Q: The target is a C-type lysozyme inhibitor domain-containing protein: MARLVAFIAVLLTLTSYTAFADTHYKCVLTHSIQRPDGDDSAEVLNKDARVTDAGNTFTVSPDGMKTITSPELTDIIGQNNQPMKAGTANHLMYIHVQNSFVIANETEGYIYADCVKIDTK

The starting antibody Fv, numbered sequentially along each chain, is: VH: QVQLVQSGAEVRKPGASTKVSCKASGYTFTKFNMHWVRQAPGQGLEWMGIIEVGNGDTTYAQKLQGRVTMTRDTSTSTVYMELSSLRSEDTAVYYCARLYKHPFGLFYFLGYWGQGTLVTVSS VL: QSVLTQPSSVSGTPGQRVTISCSGSSSNVGVGSVNWYQQLPGTAPKLLIYGLIFQYSGVPDRFSGSKSGTSASLAISGLQSEDEADYYCAADDDNGTWEVFGGGTKLTVL

Computed backbone of the complex, before any changes:
């Protein structure tokens, strides 16, 4: 009885550790504002911002200190059959599309673009 | 604040034309395109067309081709929708609605609407 | 004719969760680009949800959008009497050149 229970527990633990390897990126972070009155702006905040893609979530580091993690993303297909992973939390959109990661609402966005895969050593 | 103020209610006879205006304020007029949407009494929303305010280009619903003309006057920040050869089934509330383009071009929506203009077509 | 299909009516009692479906014909329109509008009696439509799932600013959290299989869904939790309105799904192209509305759903709060 005890040996069988320990075996089942070890097996469940091993399946937990077979989760995905993350992909790490270096990206150009832009802060974009699109106001209702048409007074738009954009500013590059960091040319070396970091993103970690865990598949169904992503984590960004805009300043190298704090991190922000997306909610769980679901696959959607937008206009012109553009595939993306998208989710929402706290009135924000979280999008992974092509080589870009976006955290935004309809007027203000933080875009991690021009992402290049990196080796984090 | 962004506002869209439309011209007042109209009564027209069959075969006549109507021209509804939509005056925009509170934003850079030429940066945003304008849709027109109508709603017959007790019915749903029906898209009529769009004008690209910056260049004046238009696209109309196929059902209305040949009867609808949309124009704009950038000096007065006003768009116009003219519908000719009116029929009783053209009785509707006519709305202008401003298209918003999300910063990434992935999403579009009609975020600001005029108050609506009732056009009644009756003998 | 409408490309987007909605039920003609739904009803609920205060505090309940109701859903309104929106299904498109084939891939011409794409359900992933669906917006939801509320129209209170005698007023212009008001945007609730854009891009299938994203809440427009100022919209209460009890309004949410989701994908249900191959169709879009609007959910209203904690139903209130002021939610009694007509609800439209809409789809546009990726350039914003045209828009298609669903037939509308009348929500009655009992």
């Amino acid at each position: 009885m005890a040996r069988l229970v320990a075996f089942i527990a070890v097996l469940l633990t091993l399946t937990s550790y077979t989760a995905f390897a993350d992909t790490h990126y270096k990206c150009v972070l832009t802060h974009s504002i699109q106001r209702p009155d048409g007074d738009d702006s954009a500013e590059v905040l960091n040319k070396d911002a970091r993103v970690t893609d865990a598949g169904n979530t992503f984590t960004v580091s805009p300043d190298g200190m704090k991190t922000i993690t997306s909610p769980e993303l679901t696959d959607i297909i937008g206009q012109n059959n553009q595939p993306m992973k998208a989710g929402t939390a706290n009135h924000l959109m979280y999008i992974h599309v092509q080589n870009s990661f976006v955290i935004a609402n309809e007027t203000e966005g933080y875009i991690y673009a021009d992402c290049v895969k990196i080796d984090t050593k | 604040q962004v506002q869209l103020v439309q011209s007042g209610a109209e009564v027209r006879k069959p075969g006549a034309s109507t021209k509804v205006s939509c005056k925009a304020s509170g934003y850079t007029f030429t940066k945003f395109n304008m849709h027109w949407v109508r709603q017959a009494p007790g019915q749903g929303l029906e898209w009529m067309g769009i004008i690209e305010v910056g260049n004046g280009d238009t696209t109309y619903a196929q059902k209305l081709q040949g009867r609808v003309t949309m124009t704009r006057d950038t000096s007065t920040s006003t768009v116009y929708m003219e519908l000719s050869s009116l029929r009783s089934e053209d009785t509707a509330v006519y709305y202008c609605a401003r298209l918003y383009k999300h910063p990434f071009g992935l999403f579009y929506f009609l975020g600001y609407w005029g108050q609506g203009t009732l056009v009644t077509v009756s003998s | 004719q409408s490309v987007l299909t909605q039920p003609s009516s739904v009803s609920g009692t205060p505090g309940q969760r109701v859903t309104i479906s929106c299904s498109g014909s084939s891939s011409n329109v794409g359900v992933g680009s669906v917006n939801w509008y509320q129209q209170l009696p005698g007023t212009a439509p008001k945007l609730l949800i854009y891009g299938l799932i994203f809440q427009y600013s100022g919209v209460p959290d009890r309004f949410s959008g989701s994908k249900s299989g191959t169709s879009a869904s609007l959910a209203i939790s904690g139903l209130q009497s002021e939610d009694e309105a007509d609800y439209y799904c809409a789809a546009d192209d990726d350039n914003g050149t045209w828009e298609v509305f669903g037939g509308g759903t009348k929500l009655t709060v009992l």

A: All structures and binding effects here are computed predictions, not measurements.

Q: Light Gly32, in CDR-L1, grazes target Ile77. Does the Gly32Trp mutant bind more tightly or more loosely than the starting design?

A: Neither; it is predicted to bind about as well. The tryptophan rests against target Ile77, but the extra contact brings no evident benefit, so glycine stays.

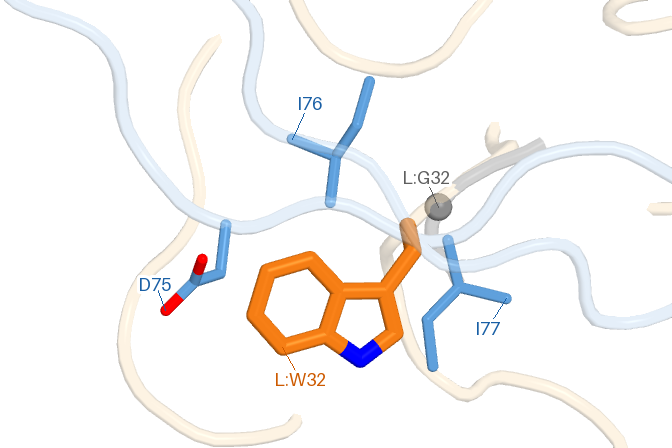
Light Gly32Trp beside target Asp75, Ile76 and Ile77, with the old side chain gray, the new one orange and target residues blue. The close-ups each come from a single predicted structure, whose polar contacts are dashed; only those that persist from model to model count as bonds in the text.

Q: Heavy Tyr100, in CDR-H3, lies against target Glu106 and hydrogen-bonds to the target backbone there and at Gln34. Gain, loss or no change from Tyr100Trp?

A: A predicted gain, and this becomes the working design. Tryptophan keeps the bond to the target's Glu106 backbone and spreads over Gln34, Arg35, Pro36, Glu106 and Thr107. Its larger ring probably fills the space between these stretches of chain better.

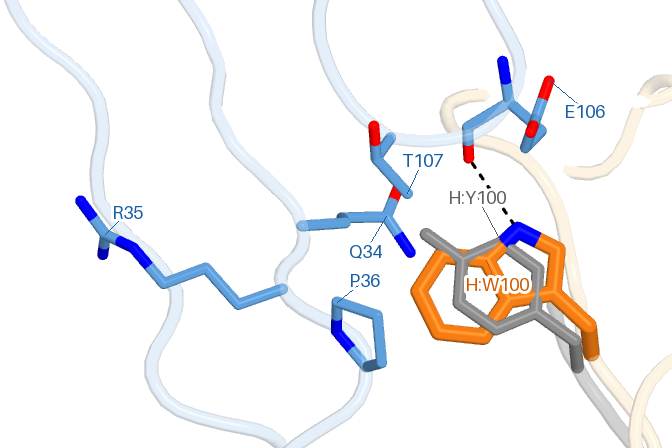
Heavy Tyr100Trp with target Gln34, Arg35, Pro36, Glu106 and Thr107.

Q: Light Ser57, in CDR-L2, hydrogen-bonds to target Glu106 through backbone and side chain. How does Ser57Lys compare with the working design?

A: It is predicted to underperform, so serine stays. Lysine keeps the backbone bond but loses the side-chain one, and forms no salt bridge. Heavy Phe109 also loses contact with target Glu106, and light Tyr50 its bond there. A small hydroxyl seems to fit better than a long, positive side chain.

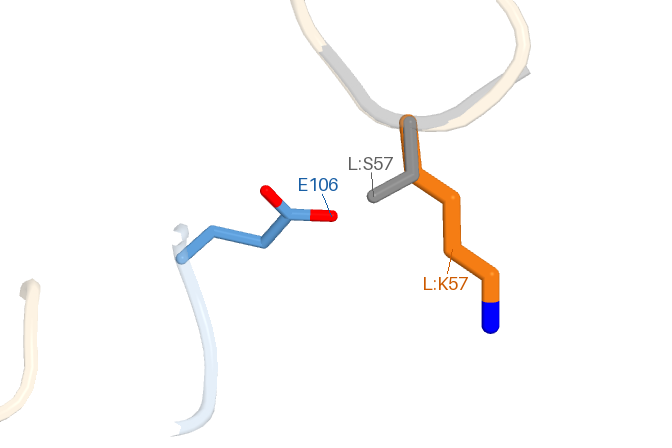
Light Ser57Lys with target Glu106.

Q: Heavy Arg98 hydrogen-bonds to the backbone of target Pro36, while light Asn28 has no lasting target contact. Is binding lower or higher after heavy Arg98Lys with light Asn28Gln?

A: Much lower, in the prediction, and neither is kept. Lysine retains the bond and glutamine stays off the target. Nearby contacts shift, with heavy Trp100 leaving target Thr107 and heavy Lys101 losing its backbone bond to target Gln34. Arginine may help position CDR-H3, but the mutations cannot be judged separately.

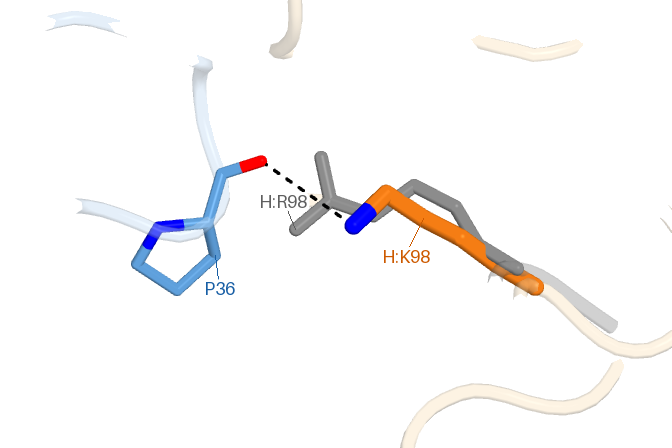
Heavy Arg98Lys with target Pro36.

Q: Light Ile53 touches target Ala86 and Gly87, and light Ser57 bonds to target Glu106. Does Ile53Thr with Ser57Arg tighten or loosen binding?

A: Predicted binding is far looser, and both are dropped. The mutant cannot be placed reliably on the target, so no contacts explain the result. Another long, positive residue at light 57 is a plausible cause, though threonine may contribute.

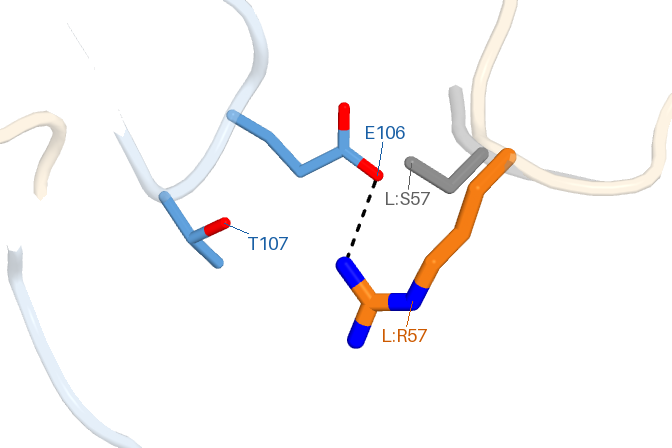
Light Ser57Arg with target Glu106 and Thr107.

Q: Heavy Phe107 sits among target Ile76, Met84, Met93 and Ile95. Light Asp94 touches target Asn80 and bonds to its backbone. Gain, loss or no change from heavy Phe107Gln with light Asp94Leu?

A: A large predicted loss, so neither carries forward. Glutamine only skims target Ile77, Gly78 and Met84, while leucine meets target Ile77 and makes a backbone bond to Asn80. Taking an aromatic ring off a hydrophobic patch is the likelier cause, although it is not isolated.

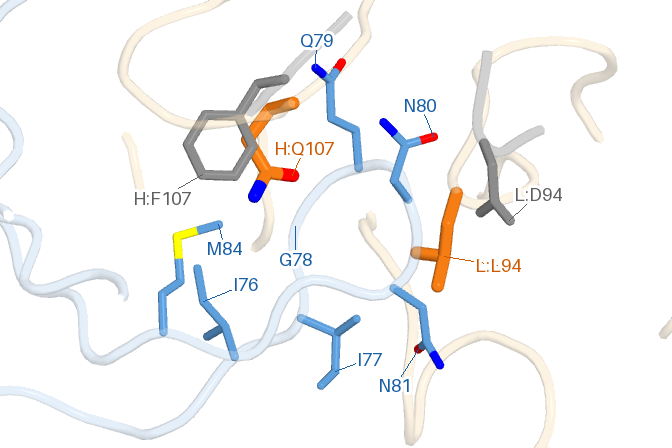
Heavy Phe107Gln and light Asp94Leu with target Ile76 through Asn81 and Met84.

Q: Light Ser33 hydrogen-bonds to target Gln79. How does Ser33Leu fare against the working design?

A: It is expected to match it, and serine stays. Leucine leans on target Gly78 and Gln79 without the hydrogen bond, and heavy Phe107 loses target Ile76. The gains and losses may cancel.

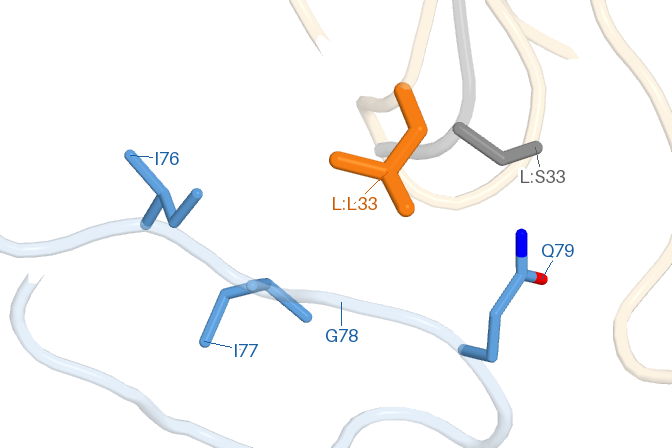
Light Ser33Leu with target Ile76, Ile77, Gly78 and Gln79.

Q: Light Asp94, in CDR-L3, still touches and bonds to target Asn80. Is binding lower or higher after Asp94Ser?

A: Essentially the same, as modelled, so aspartate remains. Serine merely brushes target Asn80 and Asn81, while light Ser33 gains a backbone bond to target Ile77. The aspartate's hold on this loop appears dispensable.

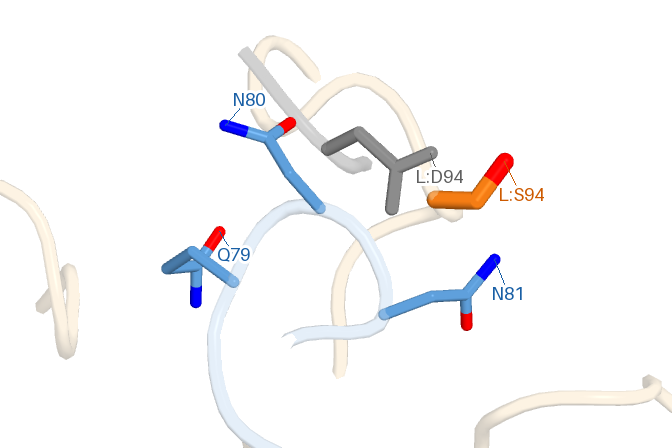
Light Asp94Ser with target Gln79, Asn80 and Asn81.

Q: Light Tyr50, a framework residue, contacts target Met93 and Glu106 and bonds to the latter's backbone. Does the Tyr50Thr mutant bind more tightly or more loosely?

A: Far more loosely, by prediction, so tyrosine stays. Threonine falls out of contact, and heavy Trp100 loses its bond to target Glu106 and its contact with Thr107. The tyrosine probably both grips the target and supports CDR-H3.

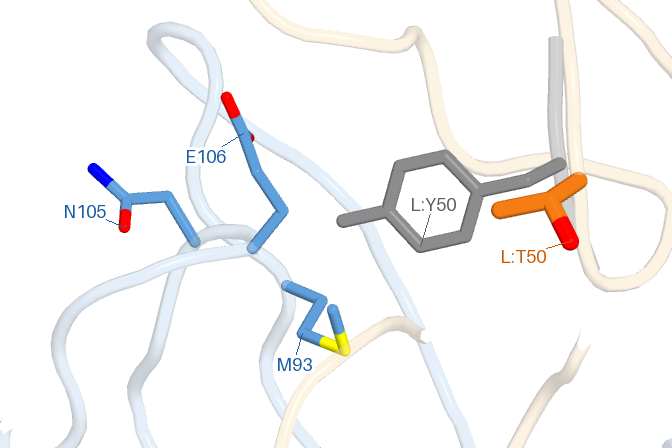
Light Tyr50Thr with target Met93, Asn105 and Glu106.

Q: Light Ser33 bonds to target Gln79, and light Ile53 lies over target Ala86 and Gly87. Gain, loss or no change from Ser33Thr with Ile53Met?

A: A computed gain, and both join the working design. Threonine nestles against target Gly78 and Gln79, methionine covers target Ala86 through Thr88, and light Lys67 now reaches target Thr74. The longer, flexible methionine may follow the strand better, but either mutation could be responsible.

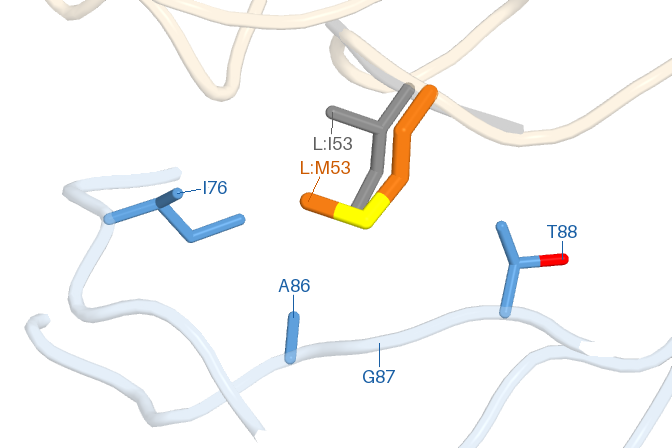
Light Ile53Met with target Ile76, Ala86, Gly87 and Thr88.

Q: Heavy Tyr112 rests on target Pro36, and light Phe54 on target Thr88, Met93 and Ile95. How does heavy Tyr112Phe with light Phe54Trp compare?

A: It is predicted to fall far short of the working design and is set aside. Both positions keep their partners, and tryptophan adds target Ala86 and a bond to the Gly87 backbone. However, heavy Trp100 no longer lies against target Glu106 and Thr107. The bulkier ring may shift how the binder sits, though the missing hydroxyl could also matter.

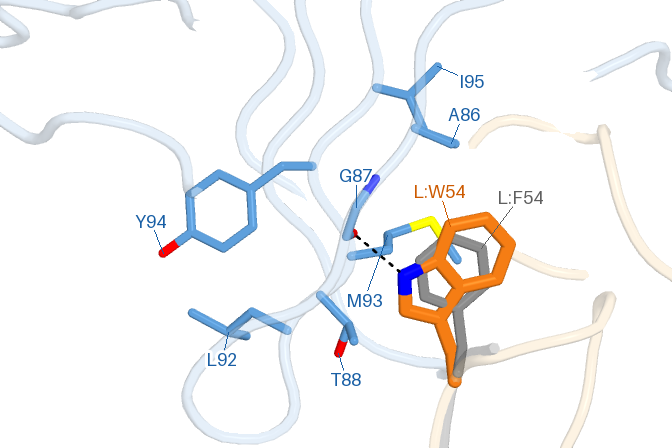
Light Phe54Trp with target Ala86 through Thr88 and Leu92 through Ile95.

Q: Heavy Phe32 touches target Gly38, and light Tyr50 holds target Met93 and Glu106. Is binding lower or higher after heavy Phe32Met with light Tyr50Trp?

A: Predicted binding is much lower, and neither is adopted. Methionine hardly reaches target Pro36. The new tryptophan adds target Asn105 but lacks tyrosine's bond to the Glu106 backbone, and heavy Thr28 loses a bond to target Asp37. Either swap might disturb a close fit.

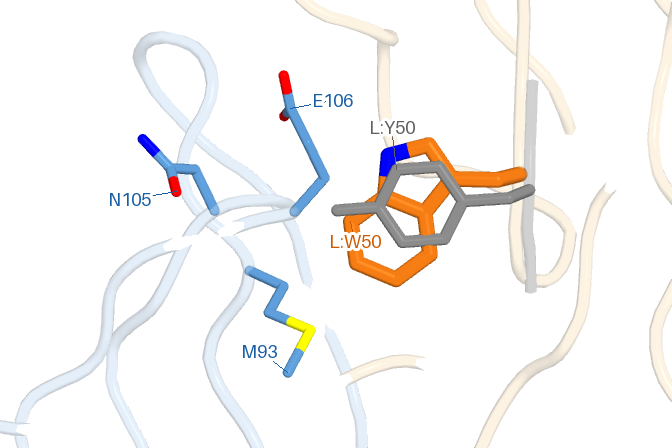
Light Tyr50Trp with target Met93, Asn105 and Glu106.

Q: Heavy His102 contacts target Met93 and Glu106 and bonds to the target's Asn105 backbone. Light Asp92 just grazes target Gln79. Does heavy His102Thr with light Asp92Glu bind more tightly or more loosely?

A: More tightly, as modelled, and both enter the working design. Threonine keeps the packing without the hydrogen bond, and light Glu92 bonds to target Gln79 through its own backbone. Heavy Pro103 gains target Ala104, Glu106 and Glu108. A smaller neighbor may let the proline settle closer, though neither mutation is tested alone.

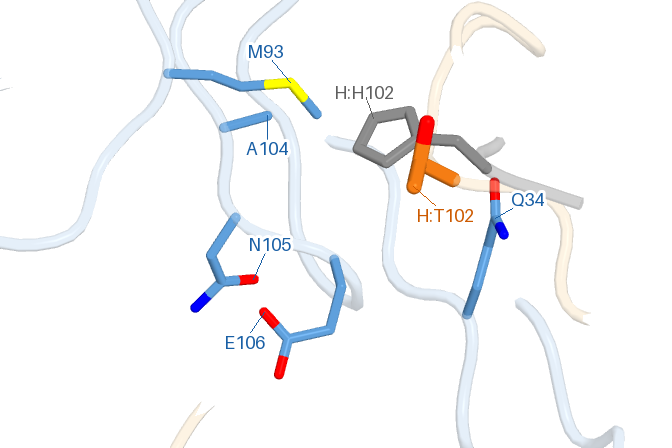
Heavy His102Thr with target Gln34, Met93, Ala104, Asn105 and Glu106.

Q: Heavy Phe32, in CDR-H1, still lies against target Gly38. Gain, loss or no change from Phe32Tyr?

A: No predicted change, so phenylalanine stays. Tyrosine adds a bond to the backbone of target Gly38, but heavy Lys31 loses its packing there. The new bond may do little more than replace one to water.

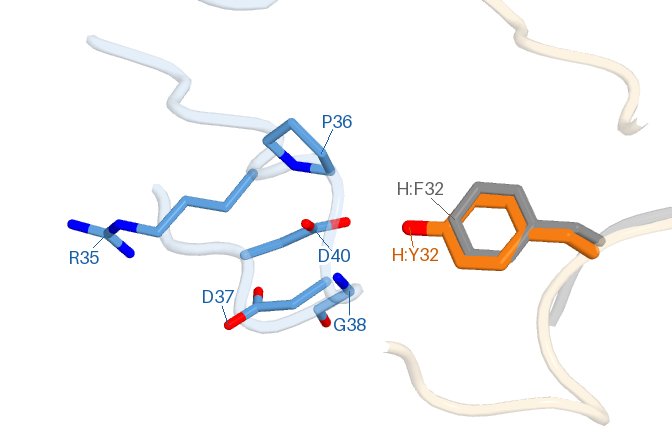
Heavy Phe32Tyr with target Arg35 through Gly38 and Asp40.

Q: Heavy Tyr108 leans on target Gln79. How does Tyr108Met measure up to the working design?

A: It is predicted to match it and is not taken up. Methionine keeps that contact, although light Asp94 and Asn95 lose their backbone bonds to target Gln79. An aromatic ring seems unnecessary here.

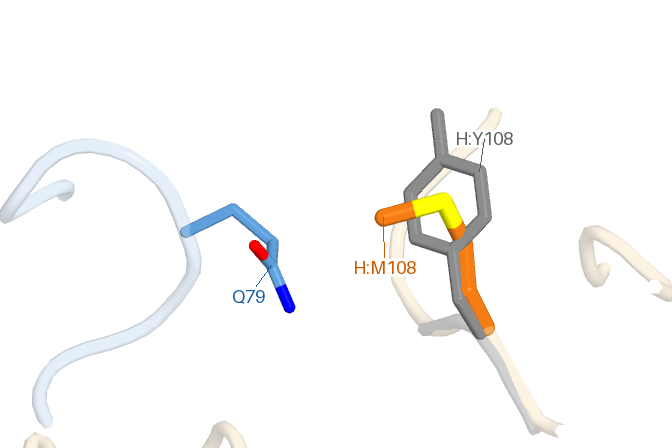
Heavy Tyr108Met with target Gln79.

Q: Light Leu52 makes faint contact with target Ile76. Is binding lower or higher after Leu52Ser?

A: Neither; predicted binding is essentially the same, and leucine stays. Serine makes no lasting contact, and light Val31 trades target Ile76 for Asn81. This edge of the interface seems to tolerate rearrangement.

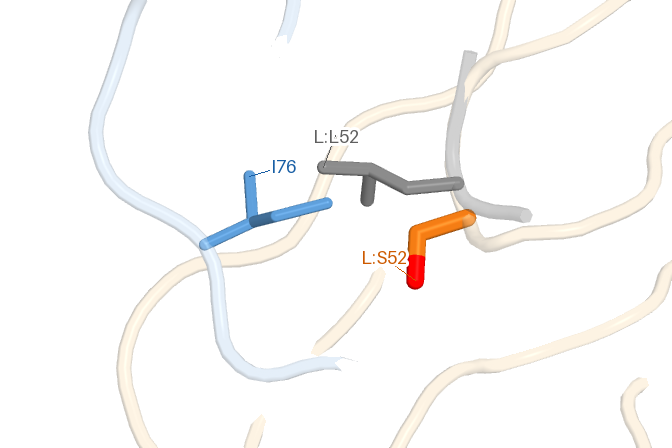
Light Leu52Ser with target Ile76.

Q: Which design is best overall?

A: The one carrying heavy Tyr100Trp and His102Thr with light Ser33Thr, Ile53Met and Asp92Glu. It is predicted to bind far better than the start, with a confidently modelled interface: VH: QVQLVQSGAEVRKPGASTKVSCKASGYTFTKFNMHWVRQAPGQGLEWMGIIEVGNGDTTYAQKLQGRVTMTRDTSTSTVYMELSSLRSEDTAVYYCARLWKTPFGLFYFLGYWGQGTLVTVSS VL: QSVLTQPSSVSGTPGQRVTISCSGSSSNVGVGTVNWYQQLPGTAPKLLIYGLMFQYSGVPDRFSGSKSGTSASLAISGLQSEDEADYYCAAEDDNGTWEVFGGGTKLTVL

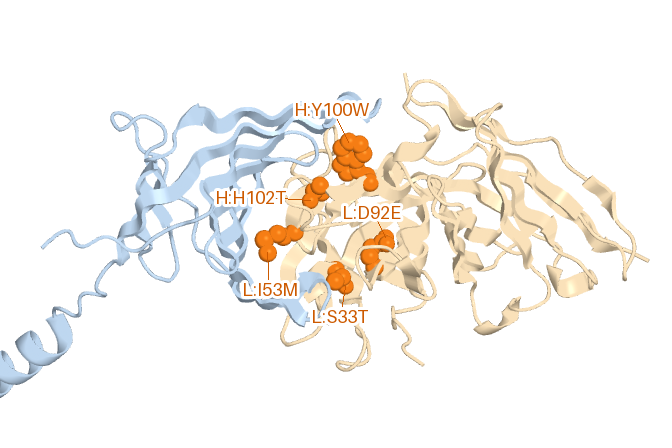
The final complex, with the target pale blue, the binder pale orange and the side chains that differ from the start as orange spheres.

Q: What does this target want from a binder?

A: The predictions favor a close fit around target Glu106: tryptophan at heavy 100, spanning across to target Gln34 through Pro36, tyrosine at light 50 and a small, hydrogen-bonding serine at light 57. They also favor hydrophobic cover for the target's strands, with heavy Phe107 and light Phe54 over target Met93 and Ile95. Heavy Phe104 and Leu106 extend that cover, though neither is varied. Compact threonine at heavy 102 with glutamate at light 92, and methionine at light 53 with threonine at light 33, are favored as pairs.

Around target Ile76 through Asn81 there is more freedom, since the single mutations at light 32, 33, 52 and 94 and heavy 108 leave predicted binding about the same.

The predictions argue against long, positive side chains at light 57 and a short one at light 50. Less certainly, because the evidence comes from pairs, they disfavor glutamine at heavy 107, lysine at heavy 98 and tryptophan at light 50 or 54. An added contact appears to be a poor trade when it loosens the packing around target Glu106.